Fitting a minibinder to the loops of a streptococcal repeat protein

A phenylalanine sits amid a run of loops near the N terminus of our target, a leucine-rich repeat domain-containing protein from Streptococcus suis. Around its ring lie other hydrophobic side chains, a few charged ones and stretches of accessible backbone. The binder is an 89-residue minibinder that meets these loops with its first two helices.

The target sequence, which may be one domain of the protein: MPYLSYRVFADSTSLQSVRLPDTLTTIPEEAFKNTGLLSLNLPNSVTHIEREAFANAKISTIDFSTGLETIGGGAFSGNQFEKLELPKSLKELGYSAFSDNKNLTFL

The starting binder: SSLLDQFQTKYFDEIMDFMSTKELADQFGKVAEYFMKLQKSKDKKEFKIVKKKLDKALKDLIKVGKKHGKEDTAKKFAKELEKAAKELQ

Predicted complex (target, then binder):
Amino acid sequence: MPYLSYRVFADSTSLQSVRLPDTLTTIPEEAFKNTGLLSLNLPNSVTHIEREAFANAKISTIDFSTGLETIGGGAFSGNQFEKLELPKSLKELGYSAFSDNKNLTFL
Amino acid sequence: SSLLDQFQTKYFDEIMDFMSTKELADQFGKVAEYFMKLQKSKDKKEFKIVKKKLDKALKDLIKVGKKHGKEDTAKKFAKELEKAAKELQ
Repeated sequence: MPYLSYRVFADSTSLQSVRLPDTLTTIPEEAFKNTGLLSLNLPNSVTHIEREAFANAKISTIDFSTGLETIGGGAFSGNQFEKLELPKSLKELGYSAFSDNKNLTFL
Repeated sequence: SSLLDQFQTKYFDEIMDFMSTKELADQFGKVAEYFMKLQKSKDKKEFKIVKKKLDKALKDLIKVGKKHGKEDTAKKFAKELEKAAKELQ
């Protein structure tokens, strides 16, 4: 059962895409902060995205997991989203989760 | 792109497979953190201090790897990161 740890891929600016295992349930704090990620497919197993997990990446498109329950504070701050529909499964959206996405419009 | 960046990009799938227990993931995270600090070292004195911490973290990665049946992968990662650290000097 794979795990991610705090900041494990932080500052990996060349990391433009990832294929996350379909048993992963949590994206921990700052795990992909300051990466070069352009897009993101979350496996449907992911239920929790913790604080700043994808902050300051380059993400413009995302496929949210169907079971996503929480998005932590600043989790997607400083990305490149323009249009976004939050998943209906979402129970908690943290402070500033999508801040600093200059052109973002929620659908 | 930094040397840690290149390593993590090249070996992403192997790293995910390696981090199959919390202990393995935590120890790999320590290695990544110390390597990041090594890359950001401002002078030779700081580099030497952080390098000692990285070397210990790499030895511990192999020990934890052996404990969890991942010794060969841990040794491969340690060898690659030791090579990369040498390039930073």

Every structure and outcome here is computed, with a prediction model's score for the interface standing in for an experiment. A script picks the mutations, and each variant is compared with the reference, meaning the best design up to that point.

At the start, the binder's first helix lies across the target's Phe9 and its hydrophobic neighbours, while the binder's Asp5 hydrogen-bonds to the target's Ser12, Thr13 and Ser14. The second helix runs past the target's Tyr3, Ser5, Val8 and Asp11. In the loop between the helices, the binder's Met19 makes a backbone-to-backbone hydrogen bond with Tyr3.

What does Phe12→Trp do in the first helix? The binder's phenylalanine rests on a hydrophobic patch formed by the target's Phe9, Leu15, Val18 and Phe32. The variant is superior by the score and becomes the reference. Tryptophan keeps those partners and adds a hydrogen bond to the backbone of the target's Arg19, while the binder's Asp13 gains a salt bridge with the same arginine. Some contacts elsewhere disappear, including the packing of the binder's Ile15 on Phe9 and Met19 on Val8. The likely advantage is that an indole can both cover the patch and donate a hydrogen bond at its edge, which a phenyl ring cannot.

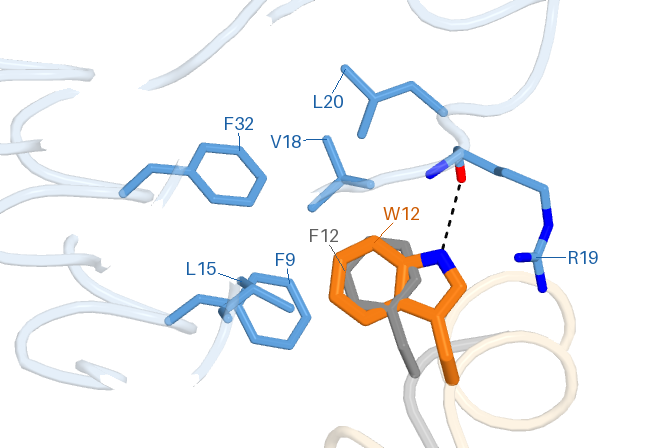
Phe12→Trp beside the target's Phe9, Leu15, Val18, Arg19 and Phe32, with the old side chain in gray, the new one in orange and target residues in blue. In every panel, a dashed line is a polar contact in that particular model; the description keeps to bonds found in a majority of the models.

How does Lys22→Leu fare in the second helix? The binder's lysine lies against the ring of the target's Tyr3. By the score, the leucine variant is inferior, so lysine stays. Leucine also packs on Tyr3, and the contacts alone do not explain the drop. Lysine's flexible chain may fit the ring better, or its positive charge may be useful there.

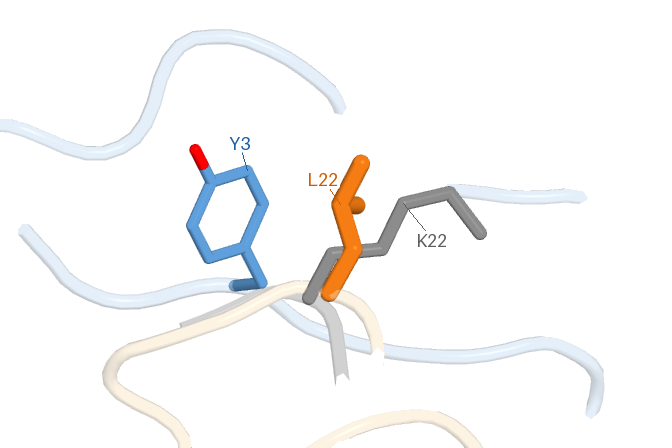
Lys22→Leu next to the target's Tyr3.

What happens with Asp13→Glu? This aspartate in the binder's first helix forms the salt bridge with the target's Arg19. The variant comes out inferior by the score and is set aside. Glutamate still makes the bridge, so the loss has no visible cause. Perhaps the shorter aspartate already holds its charge at a suitable distance, and an extra methylene only adds flexibility.

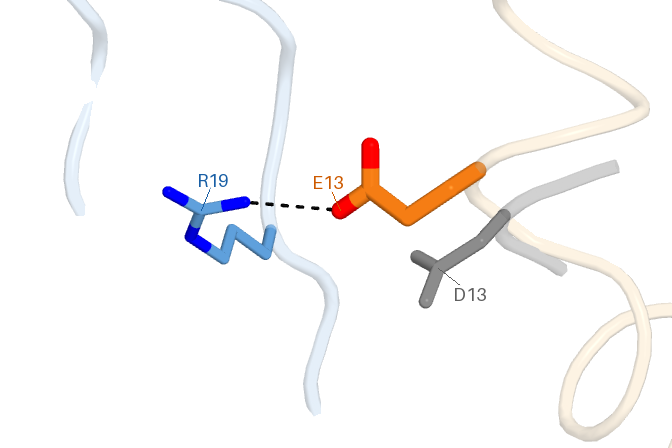
Asp13→Glu with the target's Arg19.

What comes of Trp12→Asn? The binder's tryptophan covers the target's Phe9, Leu15, Val18 and Phe32 and bonds to the backbone of Arg19. This variant is far inferior by the score, and tryptophan remains. Asparagine touches only Leu15 and makes no bond to Arg19. The binder's Ile15 returns to Phe9 and its Asp5 gains contact with Thr13, but its Met36 and Lys40 both lose hold of the target's Asp11. A small polar side chain probably leaves too much of the hydrophobic patch uncovered.

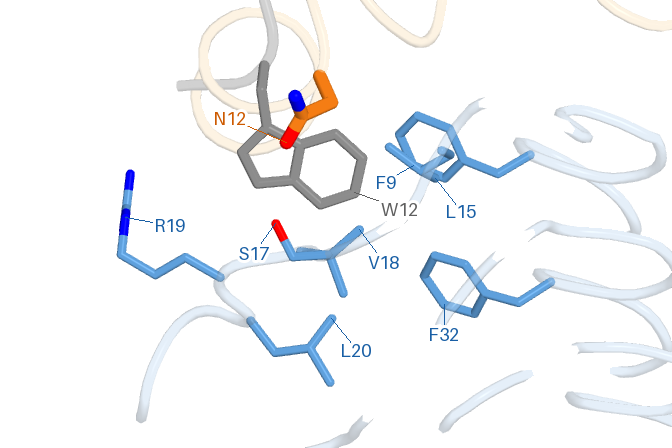
Trp12→Asn among the target's Phe9, Leu15, Val18, Arg19 and Phe32.

How does the interface respond to Lys22→Tyr? The binder's lysine, again, has the target's Tyr3 as its partner. The score rates the variant inferior, leaving the reference unchanged. The new ring packs on Tyr3, as leucine does, and once more the contacts offer no explanation. Both replacements are uncharged and less flexible than lysine, which suggests that simply touching Tyr3 is not all this position contributes.

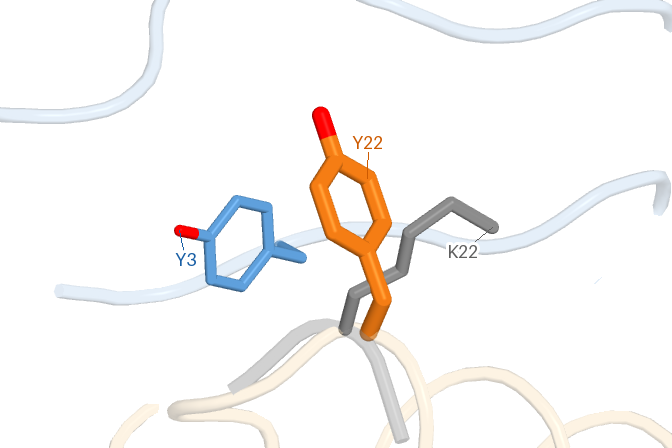
Lys22→Tyr alongside the target's Tyr3.

What is the effect of Asp13→Leu? The binder's aspartate pairs its negative charge with the target's Arg19. The result is far inferior by the score, and aspartate is retained. The model cannot place this variant on the target with confidence, so there are no new contacts to read. Leucine is close to aspartate in size but cannot form a salt bridge. Taken with the milder loss for glutamate, this suggests that charge matters most here and length comes second.

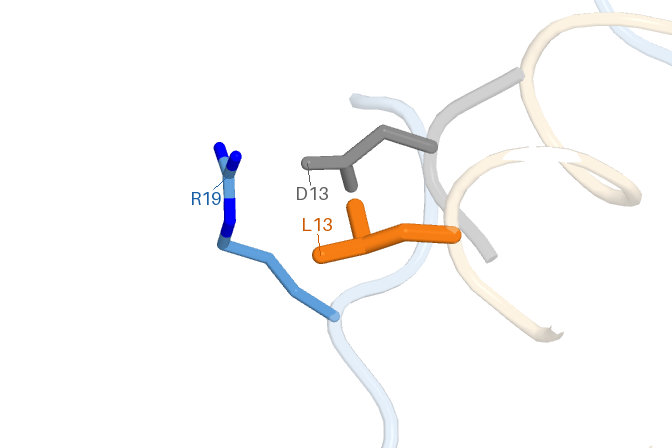
Asp13→Leu and the target's Arg19.

Where does Ala25→Asp leave the design? This alanine in the binder's second helix sits against the target's Tyr3, and its backbone hydrogen-bonds to Ser5. By the score the variant is far inferior, and it is dropped. The prediction yields no reliable arrangement of the complex. A plausible reading is that the helix approaches the target closely here, with room for a methyl group but not for a larger carboxylate that would have to give up its surrounding water.

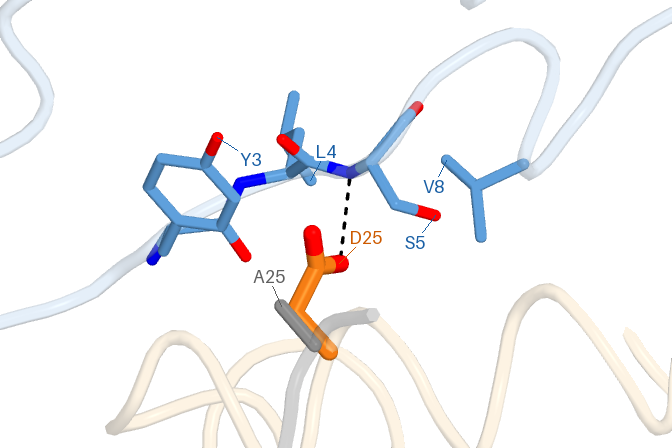
Ala25→Asp near the target's Tyr3, Leu4, Ser5 and Val8.

What about Met36→Arg, further along the second helix? The binder's methionine packs against the target's Asp11. This variant proves far superior by the score and takes over as the reference, carrying Trp12 with it. Arginine hydrogen-bonds to the backbone of the target's Arg7, Val8 and Ala10, and packs on Ala10 and Asp11. The binder's Glu33 also gains packing and a salt bridge with Arg7.

A guanidinium group can donate hydrogen bonds to several backbone carbonyls at once, which probably makes it a better match for this loop than methionine. It does sit close to the positive charge of the target's Arg7, but the new bonds appear to outweigh any repulsion.

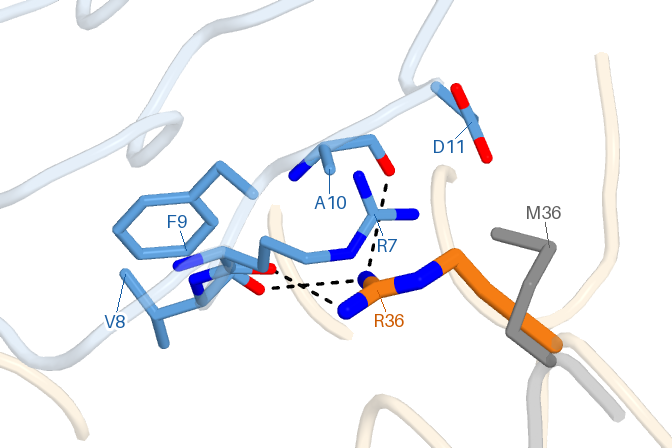
Met36→Arg at the target's loop from Arg7 to Asp11.

What follows from Gln8→Phe, back in the first helix? The binder's glutamine packs on the target's Phe9 and hydrogen-bonds to Ser12 and the backbone of Val8. The score finds the variant far superior, so Phe8 joins Trp12 and Arg36 in the reference. Phenylalanine gives up both hydrogen bonds and keeps only the packing on Phe9, while the binder's Arg36 stops packing on Asp11. A tally of contacts would not predict this gain. An aromatic ring may cover Phe9 more effectively, and glutamine's bonds may do little more than replace those it would make with water.

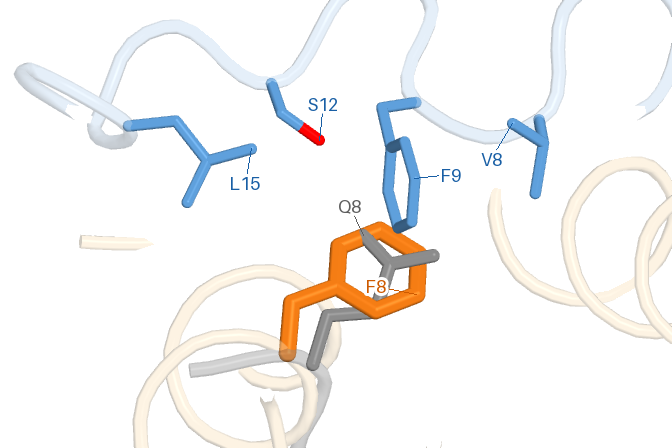
Gln8→Phe beside the target's Val8, Phe9, Ser12 and Leu15.

Does Glu33→Met change the picture? The glutamate, in the binder's second helix, forms a salt bridge with the target's Arg7. The variant is about level with the reference by the score and is not adopted. Methionine makes no lasting contact with the target, so the bridge goes at little apparent cost. That hints that the gain from Met36→Arg owes more to the arginine's own bonds than to the bridge that arrives with it.

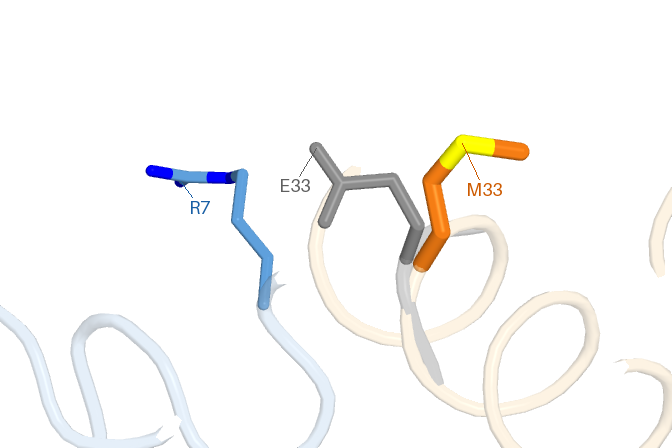
Glu33→Met near the target's Arg7.

What does the score make of Asp26→Glu? This aspartate in the binder's second helix only grazes the target's Ser5. The two designs are roughly tied, and aspartate stays. Glutamate brushes Ser5 just as lightly. The position seems to lie at the rim of the interface, where a little more reach finds no new partner.

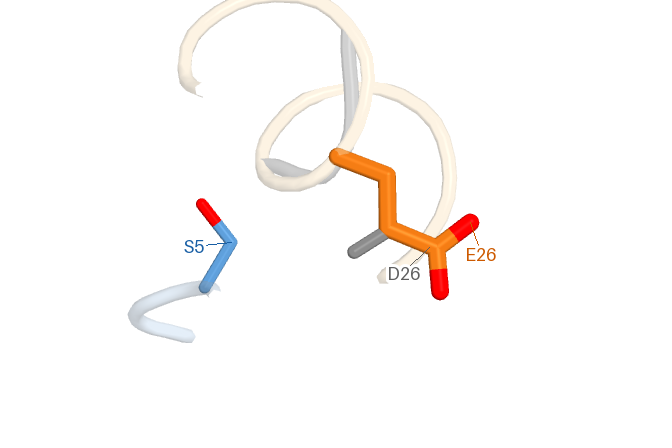
Asp26→Glu close to the target's Ser5.

How does Glu33→Gln compare? The binder's glutamate is still paired with the target's Arg7. By the score there is little to choose between them, so the reference stands. Glutamine trades the salt bridge for a hydrogen bond to the backbone of the target's Tyr6. With acidic, amide and hydrophobic side chains all faring alike, position 33 appears to contribute little to predicted binding.

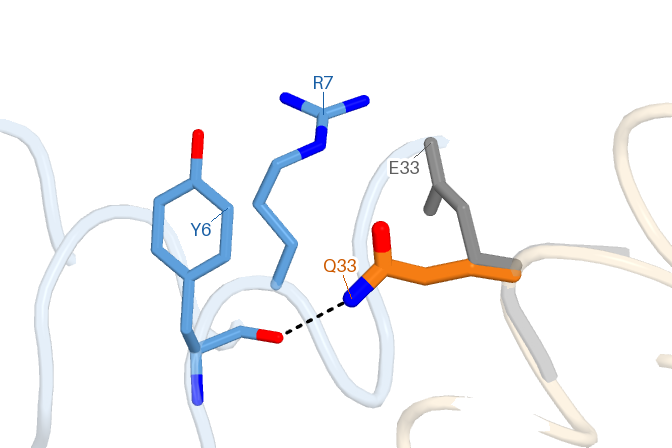
Glu33→Gln with the target's Tyr6 and Arg7.

What difference does Phe8→Tyr make? The binder's phenylalanine lies against the target's Phe9. The variant is essentially even by the score, and phenylalanine is kept. Tyrosine preserves the packing and restores a hydrogen bond to the backbone of the target's Val8, while the binder's Arg36 loses its bond to the backbone of Ala10. Those changes may cancel. Since either ring does well here, aromatic packing looks like the feature that counts.

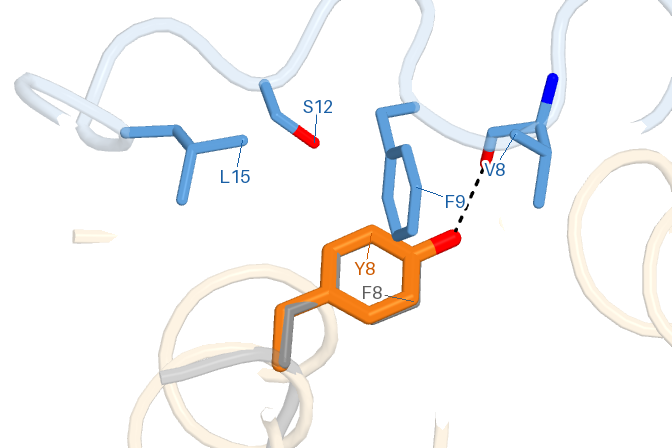
Phe8→Tyr beside the target's Val8, Phe9, Ser12 and Leu15.

How does Trp12→Leu turn out? The binder's tryptophan spans the target's Phe9, Leu15, Val18 and Phe32, with its hydrogen bond to the Arg19 backbone. Leucine is inferior by the score and is not carried forward. It still packs on Phe9, Leu15 and Val18, but misses Phe32 and cannot make the hydrogen bond. The drop is smaller than with asparagine, though that variant has an earlier reference. Hydrophobic character seems to do part of the job, with tryptophan's size and ring NH supplying the rest.

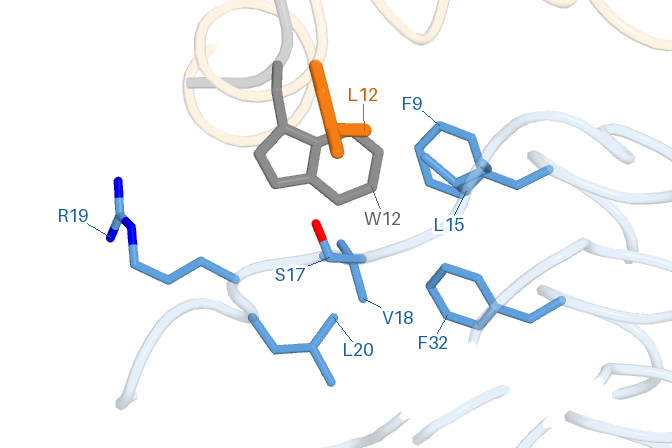
Trp12→Leu among the target's Phe9, Leu15, Val18, Arg19 and Phe32.

What happens with Lys22→Arg? The binder's lysine continues to rest on the target's Tyr3. The score puts the variant on a par with the reference, which keeps its lysine. Arginine packs on Tyr3 too. All the side chains tried here touch that ring, but only arginine matches lysine. A long, flexible, positively charged side chain therefore seems preferred, possibly because a cation interacts favorably with an aromatic ring.

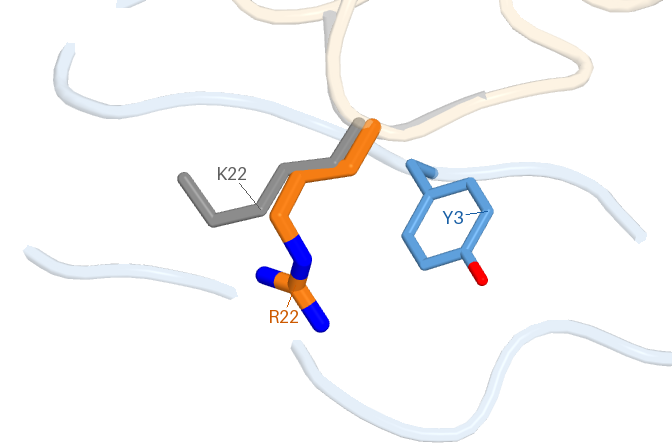
Lys22→Arg against the target's Tyr3.

What does Lys40→Arg do? This lysine in the binder's second helix makes a salt bridge with the target's Asp11. The variant is much the same by the score, and lysine remains. Arginine makes only glancing contact with Asp11. The bridge may be worth little, or a positive charge nearby may be enough.

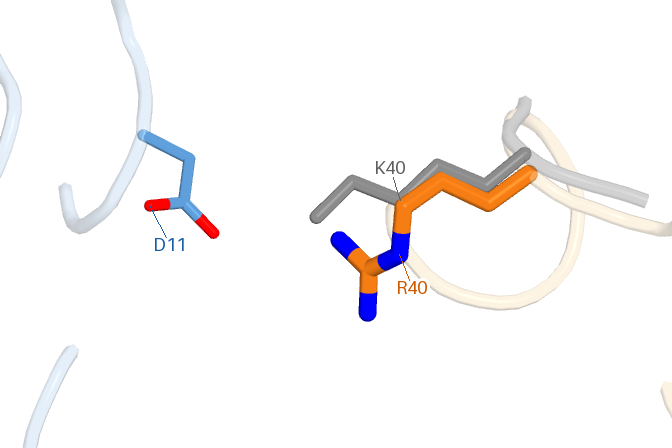
Lys40→Arg near the target's Asp11.

The best design overall carries Gln8→Phe/Phe12→Trp/Met36→Arg. It is far superior to the starting binder by the score, and its interface is predicted with confidence.

Its sequence: SSLLDQFFTKYWDEIMDFMSTKELADQFGKVAEYFRKLQKSKDKKEFKIVKKKLDKALKDLIKVGKKHGKEDTAKKFAKELEKAAKELQ

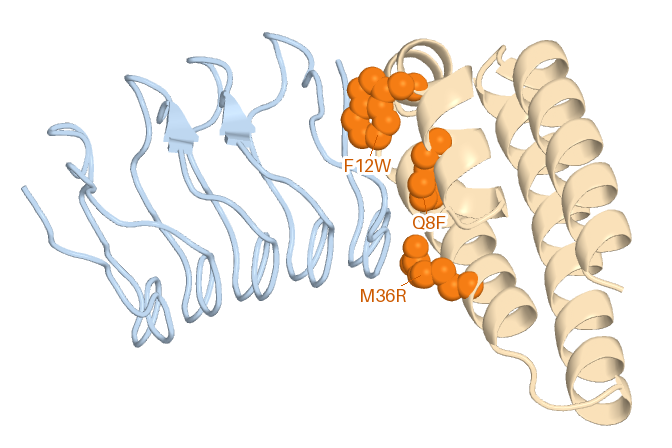
The whole final complex, with the target in pale blue, the binder in pale orange and the side chains that differ from the start as orange spheres.

For this target, the predictions favor aromatic side chains around its Phe9. That means phenylalanine or tyrosine at binder position 8, and tryptophan at 12 to reach across to Phe32 and bond to the Arg19 backbone. They favor arginine at 36 for the loop backbone of Arg7, Val8 and Ala10, aspartate at 13 for the charge of Arg19, and lysine or arginine at 22 against Tyr3, with alanine kept nearby at 25. The binder's Asp5, Met16, Met19 and Phe28 also hold contacts in the model, but no variant tests them.

Binder positions 26, 33 and 40 tolerate the replacements tried. The changes to avoid, going by the predictions, are a smaller or polar side chain at 12, a longer or uncharged one at 13, leucine or tyrosine at 22, and aspartate at 25, where the helix appears to leave little room.